The target is the bacterial flagellar protein FlgN.

Target sequence: MDLVIRRDIRKLLHDAQEVQKGLDMLEQDHDDWARERQQYDLVRLIKRVNRLESDVSMMQSDCMSMGLIYHEDGIWQVVFNDLKQVRTDLSDSYIHPGELKQLEVDWDRLNKTIGQIQKHLQNSESFLIIKGDIVSGRKLKKA

Starting minibinder sequence: SEIVDLINSMDIDDAIKKILIRLVDRDTTPKAEKAKEELIENYKLLENGEITLDEFLEFTKEKIEEFPKTAIGMAFRILHDEFAD

Here is the predicted structure of the unmutated complex.
Amino acid sequence: MDLVIRRDIRKLLHDAQEVQKGLDMLEQDHDDWARERQQYDLVRLIKRVNRLESDVSMMQSDCMSMGLIYHEDGIWQVVFNDLKQVRTDLSDSYIHPGELKQLEVDWDRLNKTIGQIQKHLQNSESFLIIKGDIVSGRKLKKA
Amino acid sequence: SEIVDLINSMDIDDAIKKILIRLVDRDTTPKAEKAKEELIENYKLLENGEITLDEFLEFTKEKIEEFPKTAIGMAFRILHDEFAD
């Protein structure tokens, strides 16, 4: 895996963890609700989601310029649709309890899609290594 | 209103602007109204280059301390964080 893509994945996974932490804080605010505190934590969560979206955009751009993802055109469409849904959930000035559940569902879907992209890139790296071994010689045969 | 127009003019995420507007609208005490007037003045000075970013951040910090548990205080905390980077 290219050093640029490895850096992009590391940033993406770190910022995904920060989004999860922000969501956890927002859930705690609901239990101990003061309206002002929830709004502050909501601002912080919006900023973390914005950073995550930037990370996804950068990784897509780097992957496309390097030709590193051999997939149907769907995975990038899916992740940006998931991002759009999460951003829509955050577009109001506060979150009611039922809306928090919906945000959690939409975030879980986005986070799963991010995991699928990471796994795809890791498999692409493994495939390239296997292709190199096949061209230059044989994988060690077992039994 | 003038405070709403000021907030909407800032280079801040639209969702955060909505939160700020809700916070400033909730606090209508005389002290909060004066703080809103001071924000308008200080932001205009910042835009005009008449005060530095550090001076603006000192202003917002003073307002956070003046209003530690109110809606206007939380608006200043959010603004402080937005401008601090």
């Amino acid at each position: 895996m290219d050093l640029v893509i490895r850096r992009d994945i590391r940033k993406l996974l770190h910022d995904a963890q920060e989004v999860q932490k922000g969501l956890d804080m927002l859930e705690q605010d609901h239990d101990d609700w003061a309206r002002e505190r929830q709004q502050y934590d909501l601002v912080r969560l919006i900023k973390r989601v914005n950073r995550l979206e930037s990370d996804v955009s950068m990784m897509q751009s780097d992957c496309m310029s390097m030709g590193l993802i051999y997939h149907e055109d769907g995975i990038w469409q899916v992740v940006f649709n998931d991002l759009k849904q999460v951003r829509t959930d955050l577009s109001d000035s506060y979150i009611h309890p039922g809306e928090l559940k919906q945000l959690e569902v939409d975030w879980d879907r986005l986070n799963k899609t991010i995991g699928q992209i990471q796994k795809h890139l890791q498999n692409s790296e493994s495939f390239l290594i296997i292709k190199g071994d096949i061209v230059s010689g044989r994988k060690l045969k077992k039994a | 209103s003038e405070i709403v127009d000021l907030i909407n003019s800032m280079d801040i995420d639209d969702a955060i602007k909505k939160i700020l507007i809700r916070l400033v609208d909730r606090d209508t005490t005389p002290k909060a109204e004066k703080a809103k007037e001071e924000l308008i003045e200080n932001y205009k000075l910042l835009e005009n280059g008449e005060i530095t970013l550090d001076e603006f951040l000192e202003f917002t910090k003073e307002k956070i301390e003046e209003f530690p548990k109110t809606a206007i205080g939380m608006a200043f905390r959010i603004l402080h964080d937005e401008f601090a980077d």

Every structure and outcome here comes from comparing computer predictions, and none is measured.

Problem: How does the binder fare with p.Lys18Gly/p.Met74Leu, in helices 2 and 5?

Solution: It ranks worse than the start, which remains the running best. Binder Lys18 only grazes the target, whereas Met74 rests against target Glu36 and Tyr40. The mutant has no reliable placement. Glycine may loosen the helix, or branched leucine may fit less well than methionine.

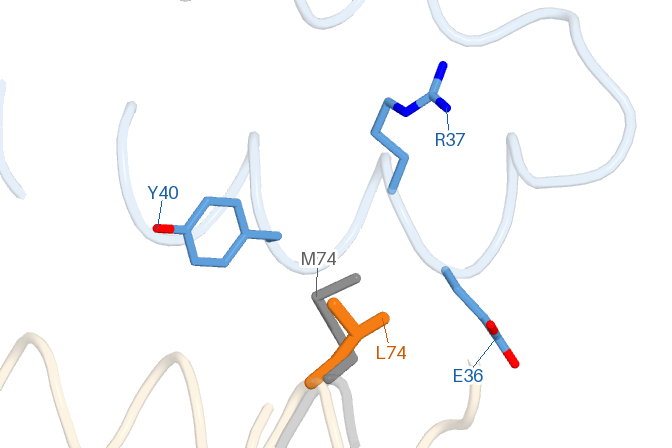
Binder p.Met74Leu beside target Glu36, Arg37 and Tyr40, with the old side chain gray, the new one orange and target residues blue. Dashes in these pictures mark polar contacts in a single prediction; the description keeps to bonds found in a majority of the models.

Problem: What follows from p.Asp13Pro/p.Ile19Arg/p.Arg26Asn, in a loop and helix 2?

Solution: Computed binding goes down sharply. Originally, binder Asp13 and Arg26 form salt bridges with target Arg87 and Glu36, respectively, while Ile19 nestles among target Gln39, Leu42, Val43 and Ser93. The model cannot place the mutant, but removing both charge pairs and putting arginine into a partly nonpolar patch are plausible costs.

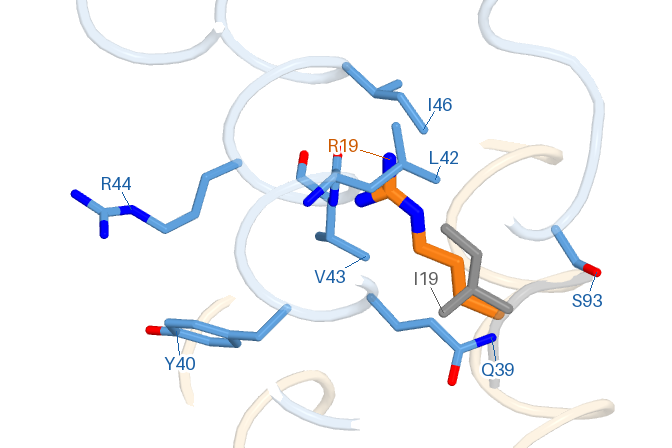
Binder p.Ile19Arg, overlaid on the earlier pose, near target Gln39, Leu42, Val43 and Ser93.

Problem: What if helices 2 and 5 each receive a glutamine, through p.Arg22Gln/p.Ile78Gln?

Solution: The mutant is far less likely to bind, by the model, and its position is uncertain. In the running best, binder Arg22 hydrogen-bonds to target Ser93, and Ile78 covers target Tyr40 and Val43. A polar amide may suit that greasy surface poorly, though this pair cannot separate the two changes.

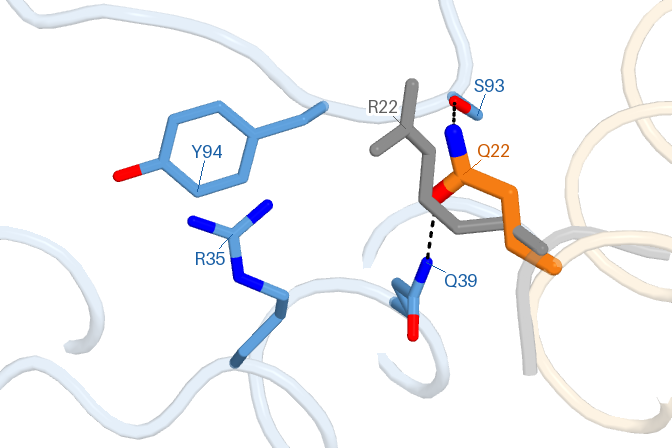
Binder p.Arg22Gln with target Arg35, Gln39, Ser93 and Tyr94.

Problem: Where does p.Asp13Leu/p.Met74Phe/p.Asp81Asn, in a loop and helix 5, rank?

Solution: About level, so the start stays. The binder shifts: Leu13 meets target Lys47 in place of aspartate's polar links to Asn50 and Arg87, and Phe74 lies against target Trp33 and Arg37. Binder Asn81 lacks aspartate's hydrogen bond to target Tyr40. The new contacts may offset the lost ones.

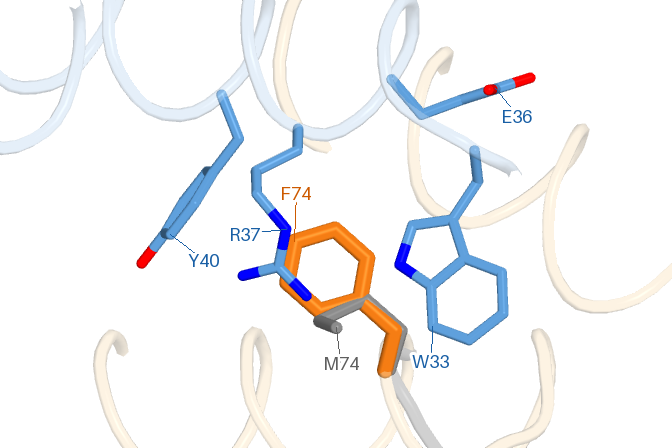
Binder p.Met74Phe near target Trp33, Glu36, Arg37 and Tyr40, with the old binder overlaid on the new pose.

Problem: What does shortening two helix 5 side chains, p.Arg77Ser/p.Ile78Ala, do?

Solution: The mutant underperforms in silico. Both original residues lean on target Tyr40, and binder Ile78 also reaches target Val43. No dependable pose emerges, but serine and alanine are probably too short to cover this surface.

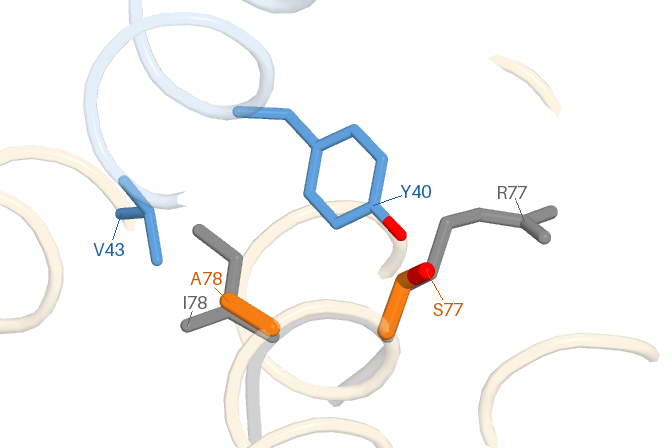
Binder p.Arg77Ser/p.Ile78Ala with target Tyr40 and Val43.

Problem: How does p.Ile16Met/p.Arg22Asn/p.Met74Lys, across helices 2 and 5, compare?

Solution: It ranks far worse, with no trustworthy complex. In the start, binder Ile16 fits against target Val43, Ile46 and Lys47. Flexible methionine may fit there less snugly, Asn22 may fall short of target Ser93, and Lys74 brings charge to a packing position. Any of these could contribute.

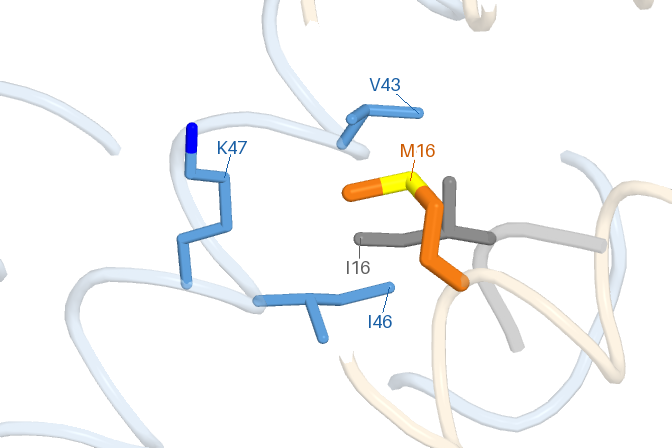
Binder p.Ile16Met with target Val43, Ile46 and Lys47.

Problem: What happens with p.Arg22Gln/p.Lys44Glu/p.Ala71Ser, in helices 2, 3 and 5?

Solution: Computed binding goes up, and all three changes enter the running best. Binder Gln22 keeps a hydrogen bond to target Ser93 and adds one to Gln39, which binder Arg26 now also engages. Binder Ser71 offers target Glu36 a hydrogen bond that alanine's methyl cannot, while binder position 44 has no lasting contact before or after. The richer polar network may explain the gain. It also suggests that p.Ile78Gln is the costly half of the earlier glutamine pair.

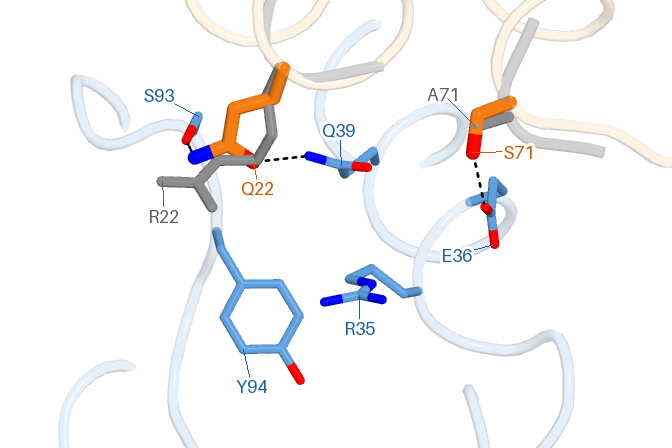
Binder p.Arg22Gln/p.Ala71Ser with target Arg35, Glu36, Gln39, Ser93 and Tyr94.

Problem: From this running best, what does p.Gln22Thr/p.Ser71Asn do?

Solution: It ranks worse. Binder Thr22 only brushes target Gln39 and Ser93, and Asn71 only brushes target Glu36, so their predecessors' hydrogen bonds vanish. Binder Arg26 also loses its salt bridge to Glu36. Polar groups here apparently need suitable reach and geometry.

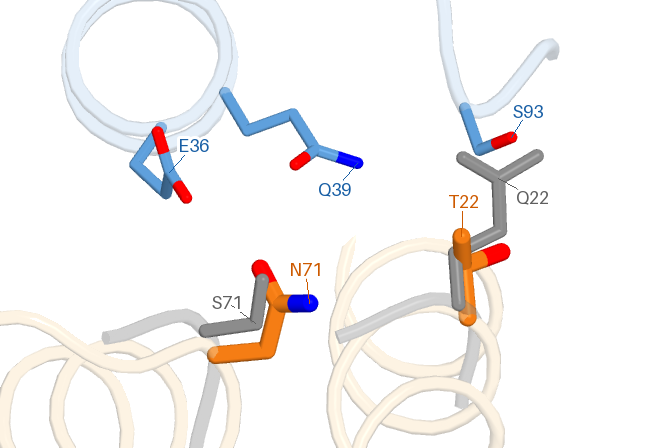
Binder p.Gln22Thr/p.Ser71Asn with target Glu36, Gln39 and Ser93.

Problem: What about p.Ile19Leu/p.Arg26Glu/p.Ser71Ala, in helices 2 and 5?

Solution: The mutant underperforms badly in silico and cannot be placed with confidence. Binder Arg26 pairs with target Glu36, so reversing its charge could bring repulsion, despite the nearby target Arg35. Binder Ala71 also lacks the hydroxyl that bonds to Glu36, and Leu19 reshapes a well-surrounded side chain.

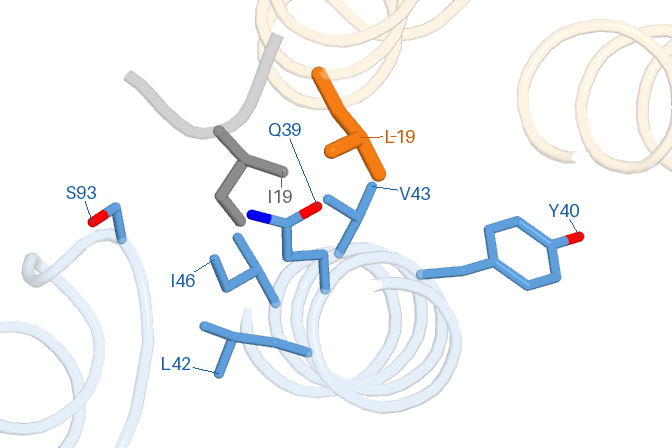
Binder p.Ile19Leu among target Gln39, Leu42, Val43 and Ser93.

Problem: How does p.Gln22Asp/p.Thr70Ser, in helix 2 and a loop, fare?

Solution: It is far more likely to bind, by the model, and becomes the running best. Binder Asp22 forms a salt bridge with target Arg35, keeps the hydrogen bond to Gln39 and still touches Ser93. Binder Ser70 merely skims target Glu36, and binder Ser71 loses its hydrogen bond there. The new charge pair is the likeliest explanation, although neither change is tested alone.

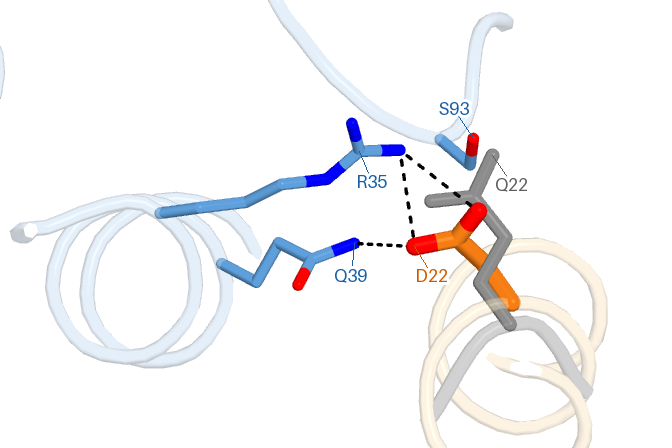
Binder p.Gln22Asp with target Arg35, Gln39 and Ser93.

Problem: What results from p.Leu23Asp/p.Met74Lys/p.Arg77Gln, in helices 2 and 5?

Solution: Computed binding drops steeply. In the running best, binder Leu23 and Met74 both lie against target Glu36, and Met74 joins binder Arg77 on target Tyr40. The mutant's arrangement is unresolved, but Asp23 could repel Glu36, and two nonpolar packing residues become charged.

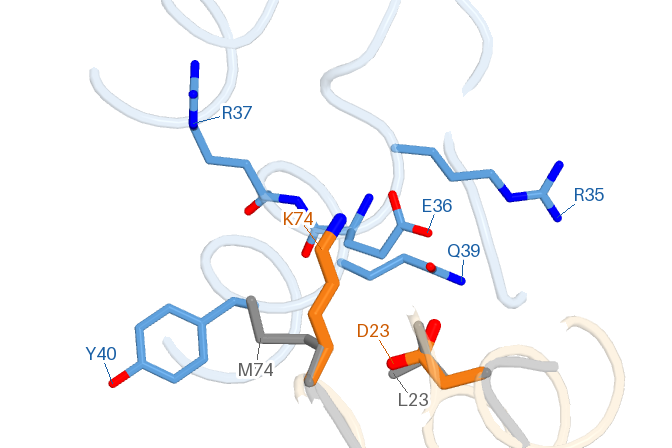
Binder p.Leu23Asp/p.Met74Lys, overlaid on the earlier pose, near target Glu36, Gln39 and Tyr40.

Problem: Where does p.Ile19Ser/p.Asp22Thr/p.Leu23Arg, all in helix 2, land?

Solution: It ranks much worse, and the model settles on no pose. Binder Thr22 lacks the charge that pairs with target Arg35. Serine probably underfills binder Ile19's place against target Leu42 and Val43, while arginine may crowd the spot where binder Leu23 meets target Glu36 and Gln39.

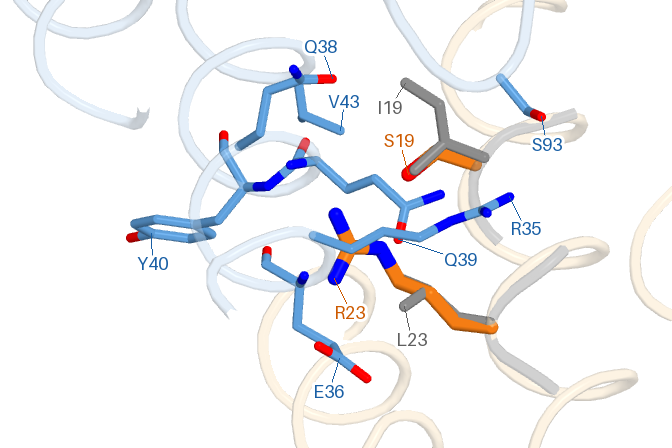
Binder p.Ile19Ser/p.Leu23Arg, overlaid on the earlier pose, near target Arg35, Glu36, Gln39 and Val43.

Problem: What is the effect of p.Leu23Phe/p.Asp85Ser, in helix 2 and at the chain's end?

Solution: Computed binding goes far down. Binder Phe23 touches target Glu36 and Gln39 as leucine does, and Ser85 gives up only a faint contact with target Lys47. Binder Asp22, Arg26 and Ser71 lose some packing, perhaps displaced by the ring, but the contacts do not fully explain so large a drop.

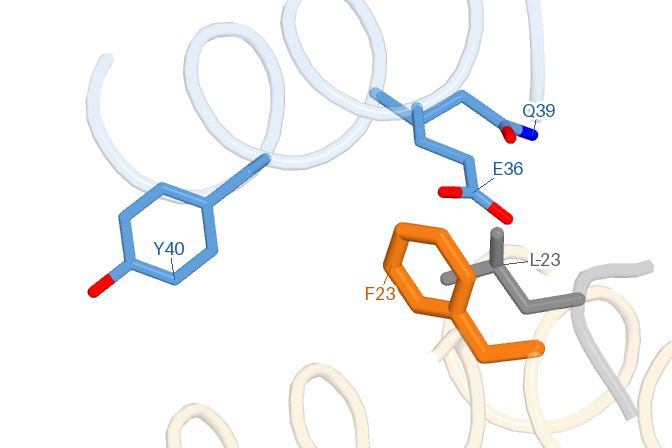
Binder p.Leu23Phe with target Glu36, Gln39 and Tyr40.

Problem: How does p.Ala15Asn/p.Arg77Leu, in helices 2 and 5, perform?

Solution: Computed binding is essentially unchanged, and the running best stands. Binder Asn15 trades alanine's contact with target Ile46 for a hydrogen bond to the backbone of target Leu90 and contact with Ser91. Binder Leu77 still rests on target Tyr40, suggesting that position 77 contributes packing more than charge.

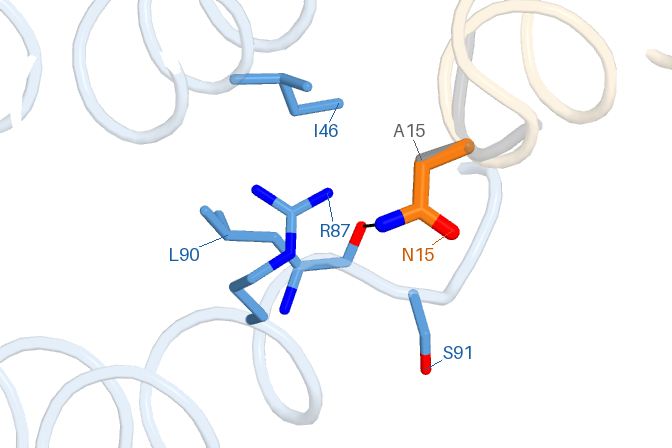
Binder p.Ala15Asn with target Ile46, Arg87, Leu90 and Ser91.

Problem: And p.Ala15Gln/p.Asp81Arg, in the same two helices?

Solution: By the model, this mutant is much less likely to bind. Binder Ala15 sits against target Ile46, and Asp81 hydrogen-bonds to target Tyr40. Glutamine may be too long, and arginine could repel nearby target Arg44, though without a credible pose both ideas remain tentative.

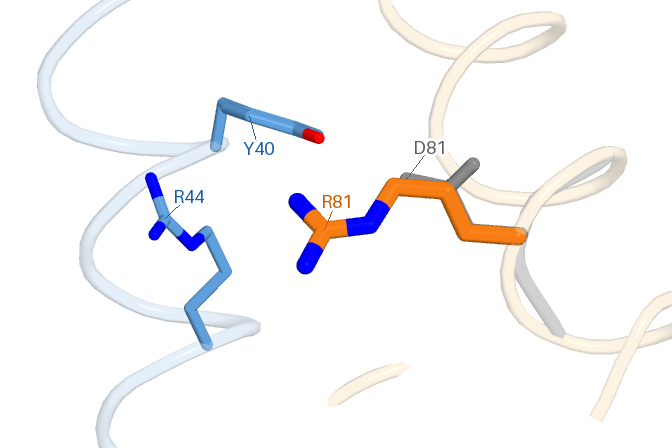
Binder p.Asp81Arg, overlaid on the earlier pose, with target Tyr40 and Arg44.

Problem: What comes of p.Asp13Trp/p.Met74Arg, in a loop and helix 5?

Solution: It underperforms heavily in silico, leaving its placement unclear. Tryptophan removes the binder carboxylate that bonds to target Asn50, and arginine replaces methionine's nonpolar contact with target Glu36 and Tyr40. As with lysine, positive charge at binder position 74 accompanies a large drop, though always alongside other changes.

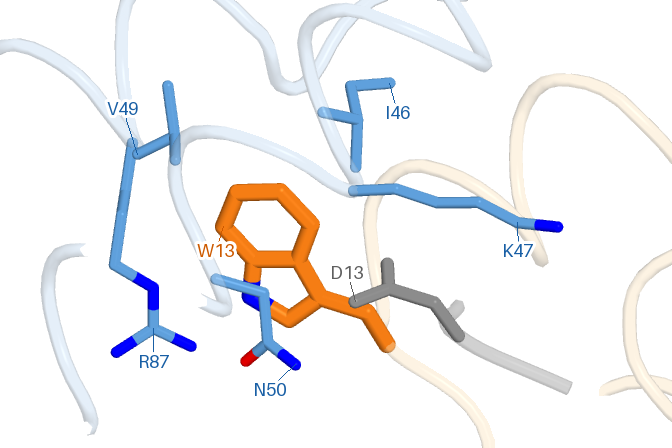
Binder p.Asp13Trp near target Ile46, Lys47, Asn50 and Arg87.

Problem: How does p.Asp22Arg/p.Leu45Lys/p.Ser71Ala, in helices 2, 3 and 5, rank?

Solution: Far worse. Binder Arg22 lies against target Tyr94, abandoning aspartate's links to target Arg35 and Gln39, and binder Arg26 also lets go of Gln39. Binder Ala71 still touches target Glu36, and binder position 45 stays clear of the interface. Losing the charge pair seems the main cost, although Lys45 could disturb the fold.

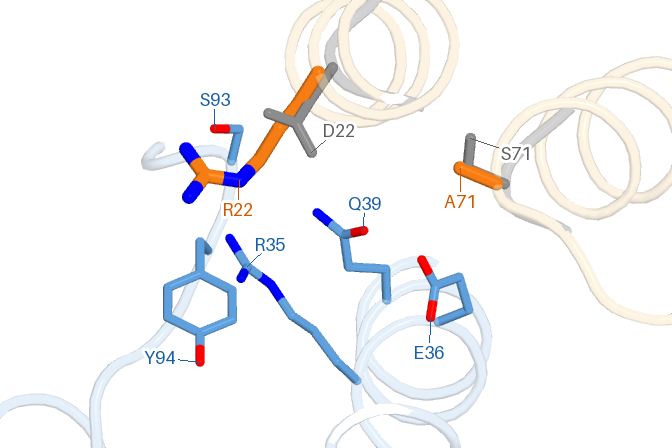
Binder p.Asp22Arg/p.Ser71Ala with target Arg35, Glu36, Gln39, Ser93 and Tyr94.

Problem: What does the model make of p.Ile16Phe/p.Asp22Glu/p.Glu82Tyr, in helices 2 and 5?

Solution: Computed binding falls a long way. Binder Phe16 keeps isoleucine's partners, and Glu22 still pairs with target Arg35. However, binder Tyr82 forfeits the salt bridge to target Lys47, and binder Arg26 loses its hydrogen bond to target Gln39. Those losses, or the added bulk, may be responsible.

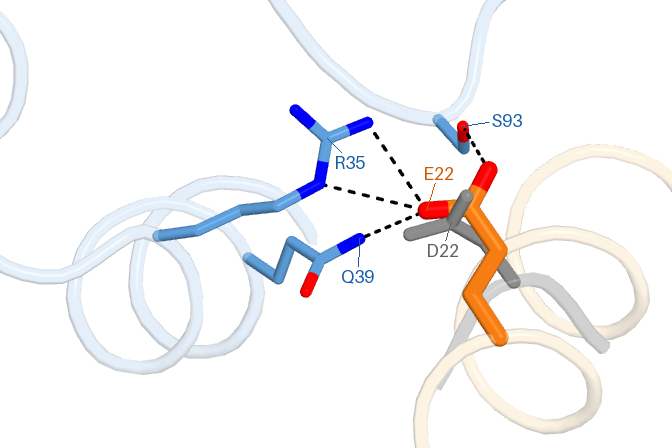
Binder p.Asp22Glu with target Arg35, Gln39 and Ser93.

The best design overall carries p.Arg22Asp/p.Lys44Glu/p.Thr70Ser/p.Ala71Ser. It ranks far better than the start, and its interface is predicted with confidence.

Final sequence: SEIVDLINSMDIDDAIKKILIDLVDRDTTPKAEKAKEELIENYELLENGEITLDEFLEFTKEKIEEFPKSSIGMAFRILHDEFAD

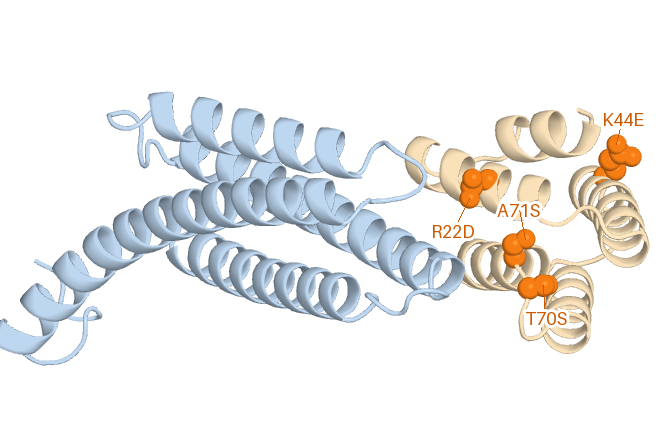
The final complex, with the target pale blue, the binder pale orange and side chains that differ from the start as orange spheres.

The predictions favor a binder that presents helices 2 and 5 to FlgN with medium-sized nonpolar side chains. Binder Ile16 and Ile19 cover the patch around target Leu42, Val43 and Ile46, Leu23 meets target Glu36 and Gln39, and Met74 and Ile78 lie against target Tyr40. Binder position 77 appears to accept either arginine or leucine against that ring.

Around this core, they favor matched polar partners, above all a short acidic residue at binder position 22 facing target Arg35 and Gln39. Binder Arg26 pairs with target Glu36 and binder Glu82 with target Lys47, while binder Asp13 and Asp81 hydrogen-bond to target Asn50 and Tyr40, respectively. A small residue suits binder position 71.

The predictions disfavor shrinking the nonpolar core or making it polar, placing aromatic rings at binder position 16 or 23, and reversing the charges of binder Asp22, Arg26 or Asp81. Because every mutant combines changes, each of these preferences is an inference.